# Designing a Minibinder for a DUF86 Domain-Containing Protein

The target is a DUF86 domain-containing protein from Planctomycetota.

Target sequence: MNPEDQIRLRHMLDAAMEIQQYAQSSIRQDLNRDKKLVHSLVRLLEIIGKAASQTSKQLRDNVPSIPWPVLIGMRNRLIHAYFSINLDVVWSTSTEDIPPLIEELSKLFNKHYENNQ

Starting binder sequence: ELRLVANVSEEDRREHERLHRRIDRAIEAMGAPTPEQERDMDELEELGRELERGGDRRVIERHLRVSRRTAERSEAAAAHFEQSRALERAEAR

The predicted pose of the binder on its target:
């Protein structure tokens, strides 16, 4: 795994873990009144999408368990959210899609670390 | 539903949705955004943060202008990409 891909994967994992922390301390109804929480979640999801788009094709082809096209397209779909946001989608993405992503990204770092020892 | 930006007209919201669906389709066709699309999206994100801080009508209009430019450039890139693939298929026969 080249150094640039490692940086992108680290950014994705860090953002995903922060989303998970927000989601674990919140309920769906919190999004209705807490603009700061919504802005934080949207920004973190945008970070994931941007980092995913910057990964090499070689990495993406070698890790098909990560839904790269969905992640890469997510940034654009979230940019328009500032005009009208679908809170159910923000919540479901944060609570249902992010935990499996954390698991897959964590496996990549554990596997990489083991191979370099 | 929560609106992150006050005073966006329904017409502006619908135009914005149409523009972003056009951009999304172009990215899907190419599999990833081009570097130019990445820079355009960086600008849109910055404008979005400005809107969060209480952007006025001028920021909304600028966001729409950049979105239109991005959609047009994205579609041109996707068309060029599709033409290149069609040429490759014809040459392979």
């Amino acid at each position: 795994m080249n150094p640039e891909d490692q940086i992108r994967l680290r950014h994705m994992l860090d953002a995903a873990m922060e989303i998970q922390q927000y989601a674990q301390s919140s309920i769906r109804q919190d999004l209705n009144r807490d603009k700061k929480l919504v802005h934080s979640l949207v920004r973190l999801l945008e970070i994931i999408g941007k980092a995913a788009s910057q990964t090499s094709k070689q990495l993406r082809d070698n890790v098909p368990s990560i839904p790269w096209p969905v992640l890469i397209g997510m940034r654009n779909r979230l940019i328009h959210a500032y005009f009208s946001i679908n809170l159910d989608v923000v919540w479901s993405t944060s609570t249902e899609d992010i935990p499996p992503l954390i698991e897959e990204l964590s496996k990549l770092f554990n596997k990489h670390y083991e191979n370099n020892q | 539903e929560l609106r992150l930006v006050a005073n966006v007209s329904e017409e502006d919201r619908r135009e914005h949705e149409r523009l972003h669906r056009r951009i999304d389709r172009a990215i899907e066709a190419m599999g990833a955004p081009t570097p130019e699309q990445e820079r355009d999206m960086d600008e849109l994100e910055e404008l979005g943060r400005e809107l969060e801080r209480g952007g006025d009508r001028r920021v909304i209009e600028r966001h729409l202008r950049v979105s239109r430019r991005t959609a047009e450039r994205s579609e041109a890139a996707a068309a060029h990409f599709e033409q290149s693939r069609a040429l490759e298929r014809a040459e392979a026969r």

Every structure and every outcome described here is computed, not measured: these are plausible predictions from a structural model, and no experiment has checked them.

## 1. H16Q, D42Q and R49M

What happens when three polar or charged binder residues change together, with H16Q in helix 1 and D42Q and R49M in helix 2? The candidate scores level with the starting design, which therefore stays as the working design.

Binder H16 packs against target H80 and F83. Q16 keeps that packing and adds a hydrogen bond to H80. At position 42 the trade runs the other way: D42 forms salt bridges with target K50 and R75, while the uncharged Q42 only grazes them. R49 merely brushes target R43, and M49 has no lasting contact at all. The gain at position 16 may offset the lost charge pairing at position 42, but the three changes are not separated.

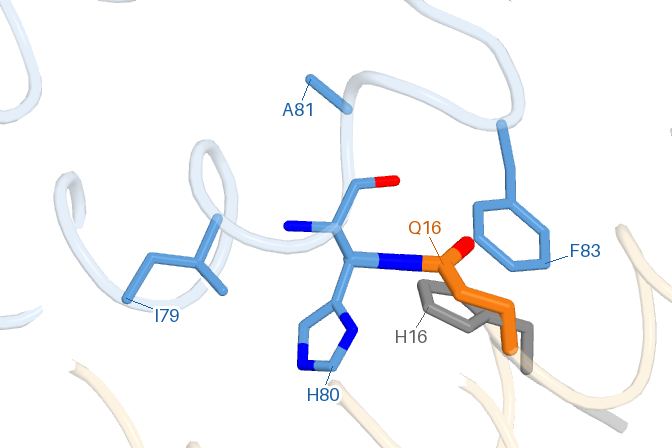
Close-up of H16Q near target residues I79, H80, A81 and F83, with the old side chain in gray, the new one in orange and the target's residues in blue. Throughout, dashed lines are the polar contacts of just the one model drawn; the text follows the consensus of the predictions, so the two can differ.

## 2. H20K

Does the middle of helix 1 prefer a lysine to a histidine at position 20? Here the change is predicted to improve binding, so K20 is carried forward in the working design.

Binder H20 holds target N76 with two hydrogen bonds, one from its backbone and one from its side chain, and packs on I79 and H80. K20 keeps only the backbone bond and packs on R77 and H80. Nearby, binder D24 gains a hydrogen bond to N76. These contacts don't explain the gain: a side-chain bond is lost, and a positive lysine beside the positive R77 is not an obvious benefit.

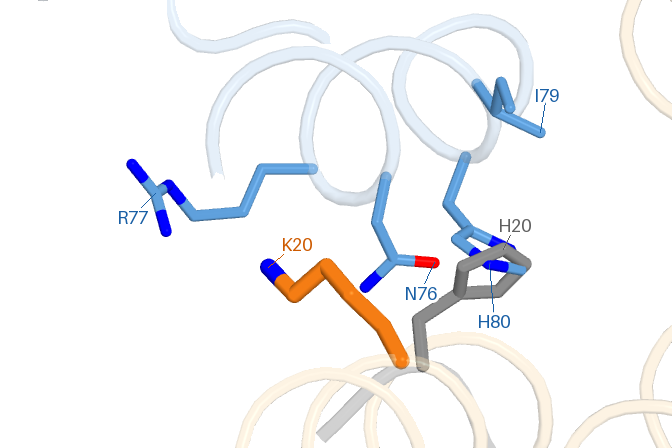
Close-up of H20K with target residues N76, R77, I79 and H80.

## 3. M41R, D42R and E45R

Can one face of helix 2 carry three arginines, through M41R, D42R and E45R? This candidate is a far poorer predicted binder, and the working design is unchanged.

In the working design, M41 packs on target R75, N76 and I79. D42 makes salt bridges with K50 and R75. E45 also pairs with R75 and packs on I79, although it sits close to the like-charged E46. With the three arginines in place, the model no longer settles on a reliable placement for the binder, so no new contacts can be read. A likely reason is charge: the arginines replace two acids and add positive charge where the target already presents K50 and R75. The trial can't say which change does the most harm.

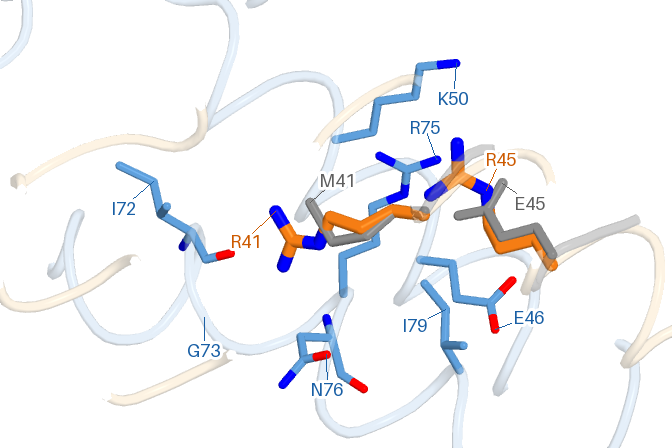
Close-up of M41R and E45R, laid onto the earlier design's pose, with target residues E46, K50, I72, G73, R75, N76 and I79.

## 4. H63F

Would a nonpolar ring serve better than histidine at position 63, in helix 3? In this setting H63F scores below the working design, which keeps its histidine.

Binder H63 packs on target F83. F63 still does so and also reaches I79, while H16 gains a hydrogen bond to H80 and packs on it. Against that, binder E52 loses its hydrogen bond to Y82. The local contacts look richer, not poorer, so they don't account for the weaker prediction; at most, the lost bond at E52 hints at a cost elsewhere.

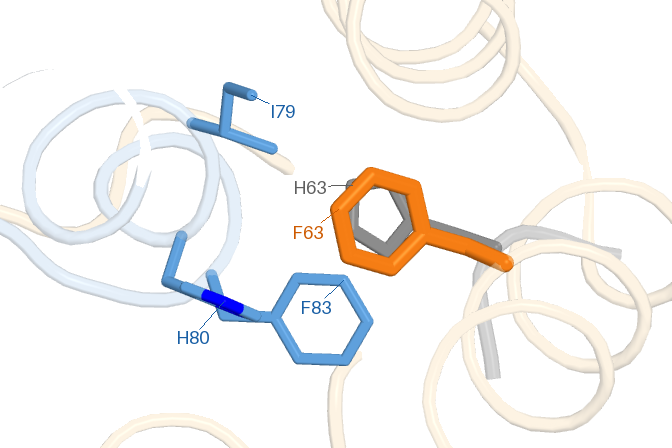
Close-up of H63F with target residues I79, H80 and F83.

## 5. R3L, K20Y and M41H

What if the N-terminal loop gains a leucine through R3L, while the helices take K20Y and M41H? The modelled interaction gets weaker, and none of the three is kept.

R3 only skims target K35 and F83. L3 packs on K35, V38, I85 and L87 and forms a backbone-to-backbone hydrogen bond with I85, though neighboring L2 loses its own such bond there. In helix 1, Y20 packs on R77 and H80 as K20 does, but the backbone bond to N76 disappears. In helix 2, H41 keeps N76 and I79 but gives up R75. The added nonpolar contact at position 3 apparently doesn't make up for the losses, though their separate weights are unknown.

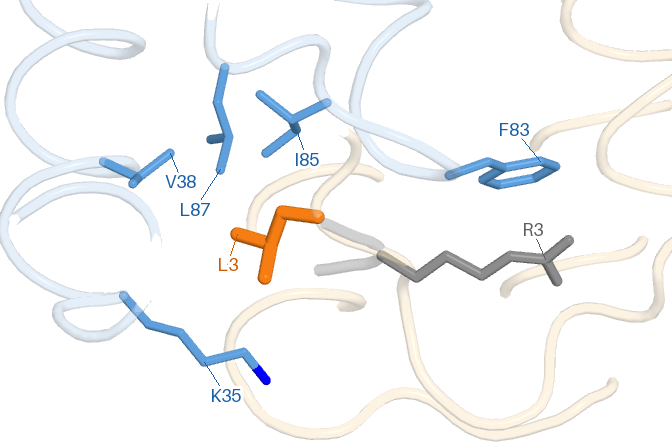
Close-up of R3L with target residues K35, V38, F83, I85 and L87.

## 6. E52R, I60L and H63F

How does the interface respond when E52R reverses a charge in helix 2 while I60L and H63F alter helix 3? The candidate is a poorer predicted binder, and the working design stands.

Binder E52 packs on target H39 and Y82, hydrogen-bonds to Y82 and forms a salt bridge with R43. R52 keeps the packing but loses both the bond and the salt bridge. L60 packs on F83 just as I60 does. F63 shifts from F83 to H80 and Y82. Placing a positive side chain near R43 plausibly hurts, but H63F alone already lowers this same working design, so the blame can't fall on E52R alone.

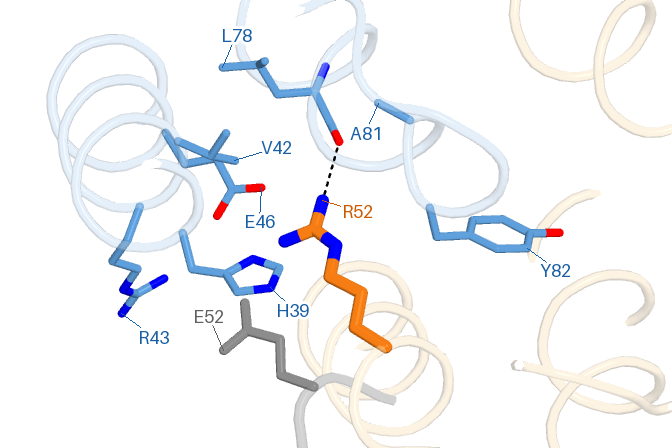
Close-up of E52R with target residues H39, V42, R43, E46, L78, A81 and Y82.

## 7. M30A

Does it matter if M30, near the end of helix 1, is trimmed to alanine? It does in the model: M30A is predicted to impair binding, and methionine stays.

Neither M30 nor A30 has a lasting contact with the target. The one recorded difference is that binder H16 now packs on target H80, which would not be expected to do harm. The interface contacts therefore leave this result unexplained.

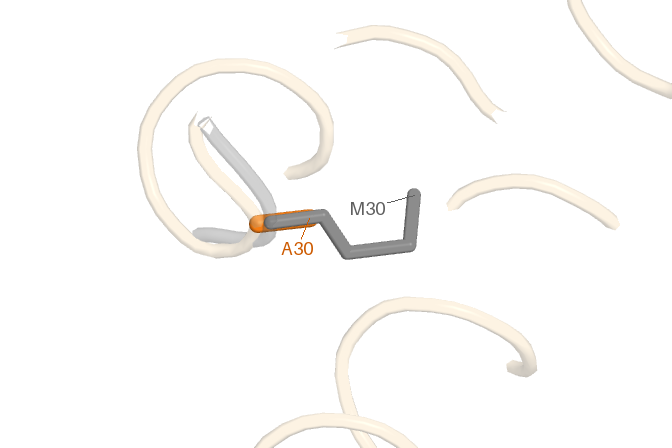
Close-up of M30A, where no target residue is close enough to be drawn.

## 8. L2H, L4F and H63V

Can the N-terminal loop exchange its leucines for rings, with L2H and L4F, while helix 3 takes H63V? The candidate scores below the working design, and all three changes are dropped.

Binder L2 packs on target K35, I85 and L87 and shares a backbone-to-backbone hydrogen bond with I85. H2 retains only the packing on L87. F4 keeps V38, H39 and I85 but loses Y82. V63 holds on to F83 and adds Y82. Away from these sites, K20 loses its backbone bond to N76. The more polar histidine is probably a poor substitute for leucine beside I85 and L87, but the effect of each change remains unknown.

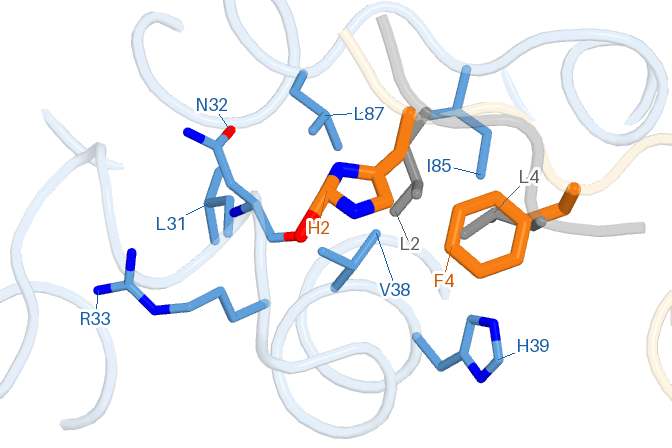
Close-up of L2H and L4F with target residues L31, N32, R33, V38, H39, I85 and L87.

## 9. H63Y

What does a ring with a hydroxyl group do at position 63 of helix 3? With H63Y, the modelled interaction is weaker, so H63 remains.

Y63 packs on target F83, as H63 does, and its side chain adds a hydrogen bond to the backbone of I79. Several contacts slip elsewhere: L2 loses its backbone bond with I85, R13 no longer packs on S84, and L44 no longer packs on I79. Those losses may outweigh the local gain, but the contacts don't settle the matter.

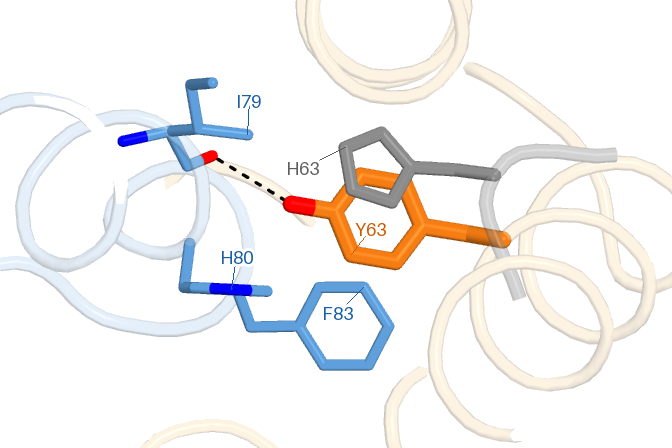
Close-up of H63Y with target residues I79, H80 and F83.

## 10. H16N, M30A and P33L

How do H16N and M30A in helix 1 combine with P33L in the loop that follows? Together they make a better predicted binder, and N16, A30 and L33 all enter the working design.

H16 packs on target F83. N16 packs on both H80 and F83, and its side chain hydrogen-bonds to the backbone of H80. L33 touches the same target residues as P33, namely S53 and I72, while A30 still has no lasting contact. Nearby, I27 now packs on I72 and N76, although D24 gives up its bond to N76. The small polar N16 may help through its new bond. Still, the credit belongs to the set, and M30A on its own lowers the earlier working design.

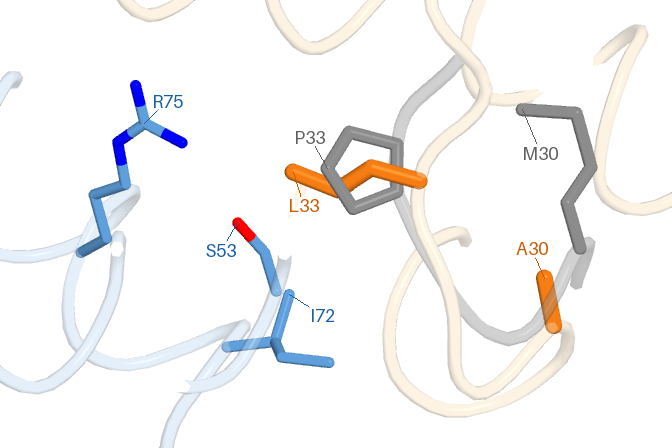
Close-up of M30A and P33L with target residues S53, I72 and R75.

## 11. R13K, N16Y and L33M

Are there better choices at three contact positions, with R13K and N16Y in helix 1 and L33M in the loop? This candidate is predicted to impair binding, and the working design keeps R13, N16 and L33.

K13 packs on target S84 just as R13 does. Y16 still packs on H80 and F83 but loses the side-chain bond to the backbone of H80. M33 stays on I72 and lets go of S53. Further off, I27 loses N76 and I60 loses F83. Losing the polar contact at position 16 is a plausible part of the cost, though the changes are not tested apart.

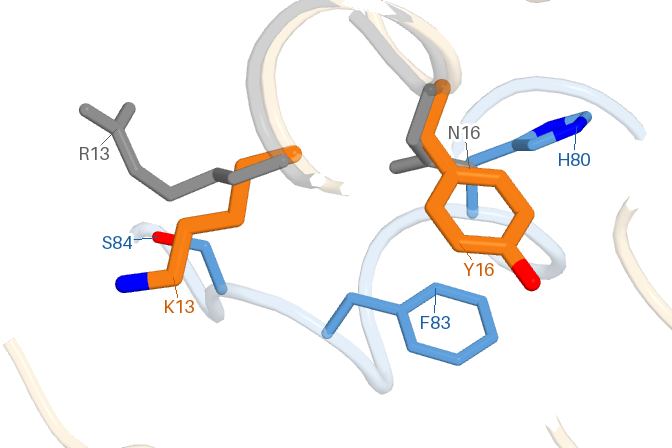
Close-up of R13K and N16Y with target residues H80, F83 and S84.

## 12. H63F

How does phenylalanine at position 63 fare now that N16, A30 and L33 surround it in the working design? H63F scores above the working design this time, and F63 is carried forward.

Here H63 packs on target F83, and its side chain hydrogen-bonds to the backbone of I79. F63 gives up that bond but packs on I79, H80 and F83; E52 again loses its bond to Y82. Broader nonpolar packing is a reasonable explanation, but it can't be the whole one, because the same change lowers the earlier working design. The surroundings evidently matter, and which of the newer residues makes the difference is not shown.

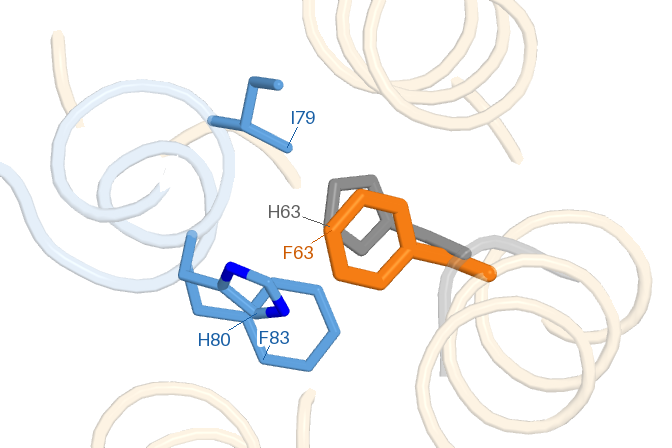
Close-up of H63F with target residues I79, H80 and F83.

## 13. I27Y

Is there room for a tyrosine at position 27, where helix 1 faces the target? The answer from the model is a much weaker interaction, and I27 stays.

Binder I27 packs on target I72, G73 and N76. Y27 keeps only I72, and neighboring L33 loses S53. D24 and E52 each gain a hydrogen bond, to N76 and Y82, without rescuing the prediction. The larger, more polar side chain probably fits this spot poorly. As the only change made, I27Y carries the whole effect.

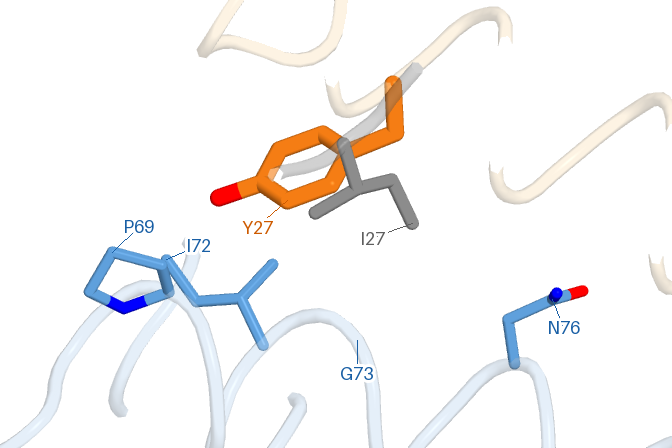
Close-up of I27Y with target residues P69, I72, G73 and N76.

## 14. N16L, D24N and D42R

What follows when N16L and D24N alter helix 1 while D42R reverses a charge in helix 2? The candidate scores far below the working design, which is left as it was.

Before the changes, N16 bonds to the backbone of target H80 and packs on H80 and F83. D24 makes a salt bridge with R77, and D42 makes them with K50 and R75. Afterward the model finds no dependable placement, so the new contacts are unknown. Removing one negative charge and reversing another, opposite three basic target residues, is a likely cause, though N16L may contribute too.

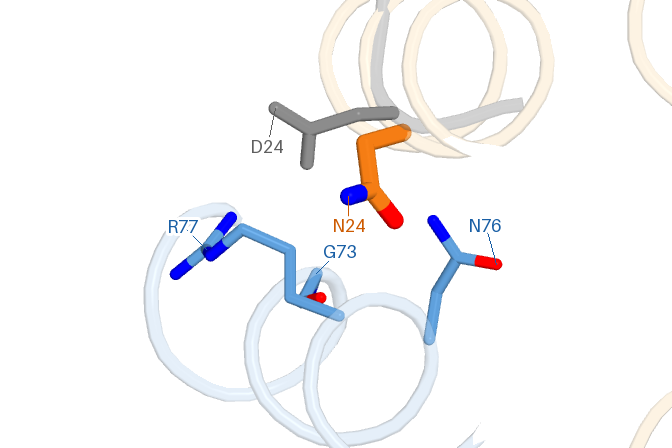
Close-up of D24N, laid onto the earlier design's pose, with target residues G73, N76 and R77.

## 15. I60M

Does helix 3 care whether position 60 is a branched or a flexible nonpolar residue? Apparently not: I60M leaves the predicted binding essentially unchanged, and the working design keeps I60.

Both side chains pack on target F83. Around them, R3 and V5 gain contact with F83, while L64 loses it and E52 no longer packs on Y82. Since both residues are nonpolar and meet the same target side chain, a near tie is unsurprising.

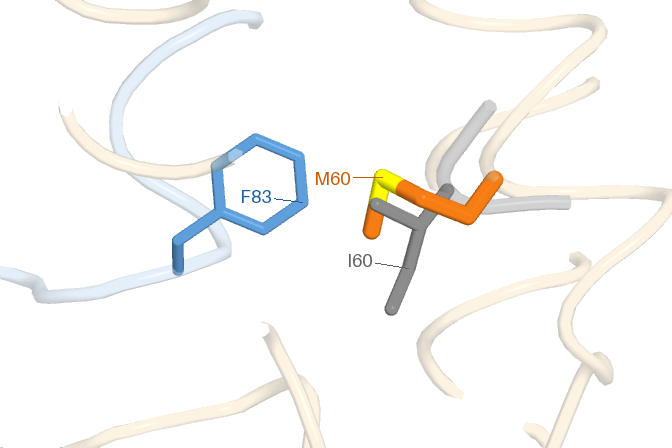
Close-up of I60M with target residue F83.

## 16. V8M, L33R and L64F

Can V8M in the N-terminal loop, L33R in the next loop and L64F in helix 3 be accepted together? The set is a far poorer predicted binder, and none of it is adopted.

M8 packs on target F83, as V8 does. R33 keeps I72 but loses S53. F64 has no steady contact with the target, whereas L64 packs on F83. A charged arginine in place of leucine beside the nonpolar I72 is a likely liability, and the lost contact at position 64 may add to it.

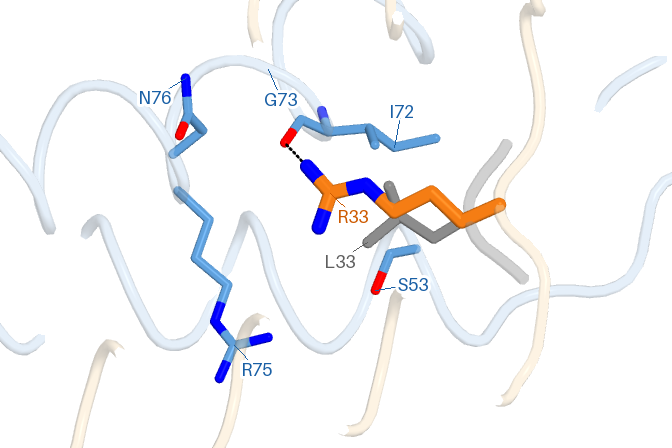
Close-up of L33R with target residues S53, I72, G73, R75 and N76.

## 17. S67N

Would a slightly larger polar residue improve position 67 in helix 3? S67N is predicted to impair binding, so S67 stays.

Both residues hydrogen-bond to target H80, and N67 packs on it as well. Meanwhile I60 loses F83 and F63 loses H80. The bulkier asparagine may disturb its nonpolar neighbors, which would explain why more contact at one position doesn't help overall.

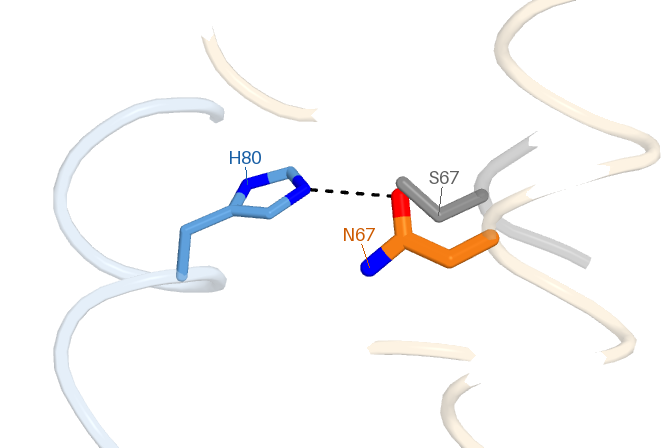
Close-up of S67N with target residue H80.

## The best design and what this target wants

The best design is the working design that emerges from the H63F change in trial 12. It carries H16N, H20K, M30A, P33L and F63 in place of H63, and it is a far better predicted binder than the start.

Final binder sequence: ELRLVANVSEEDRRENERLKRRIDRAIEAAGALTPEQERDMDELEELGRELERGGDRRVIERFLRVSRRTAERSEAAAAHFEQSRALERAEAR

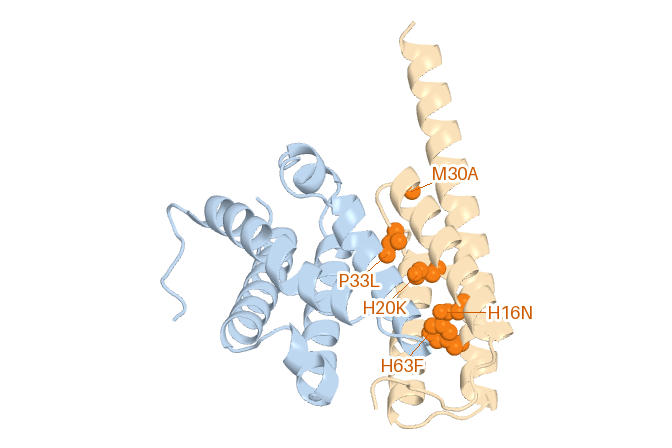
The whole final complex, with the target in pale blue, the binder in pale orange and the side chains that differ from the start shown as orange spheres.

The predictions favor a nonpolar surface around target F83, supplied by V8, L51, I60, F63 and L64. Position 60 accepts methionine as readily as isoleucine. Position 63 favors phenylalanine only in the later setting; before that, phenylalanine and tyrosine each score lower than histidine. Beside this patch, N16 and S67 supply small polar side chains that bond to H80, and enlarging S67 alone is unfavorable.

Where the binder meets I72, the predictions favor I27 and L33. Tyrosine at 27 is the clearest single change to avoid, and arginine at 33 appears only in a strongly disfavored set. In the N-terminal loop, L2 and L4 offer nonpolar contact to V38, L87 and Y82.

Acidic residues suit the basic stretch of the target: D24 faces R77, while E38, D42 and E45 face R75, with D42 also reaching K50. Arginine at 42 occurs in two strongly disfavored sets, always with other changes, yet glutamine there is tolerated in company. The predictions therefore warn more firmly against reversing the charge than against removing it.

Two favored residues call for caution. K20 beats histidine on its own, for reasons the contacts don't show. A30 belongs to a successful set but is unfavorable alone in an earlier setting, so it is no general rule. As position 63 also shows, a change is best judged again once its surroundings have moved on.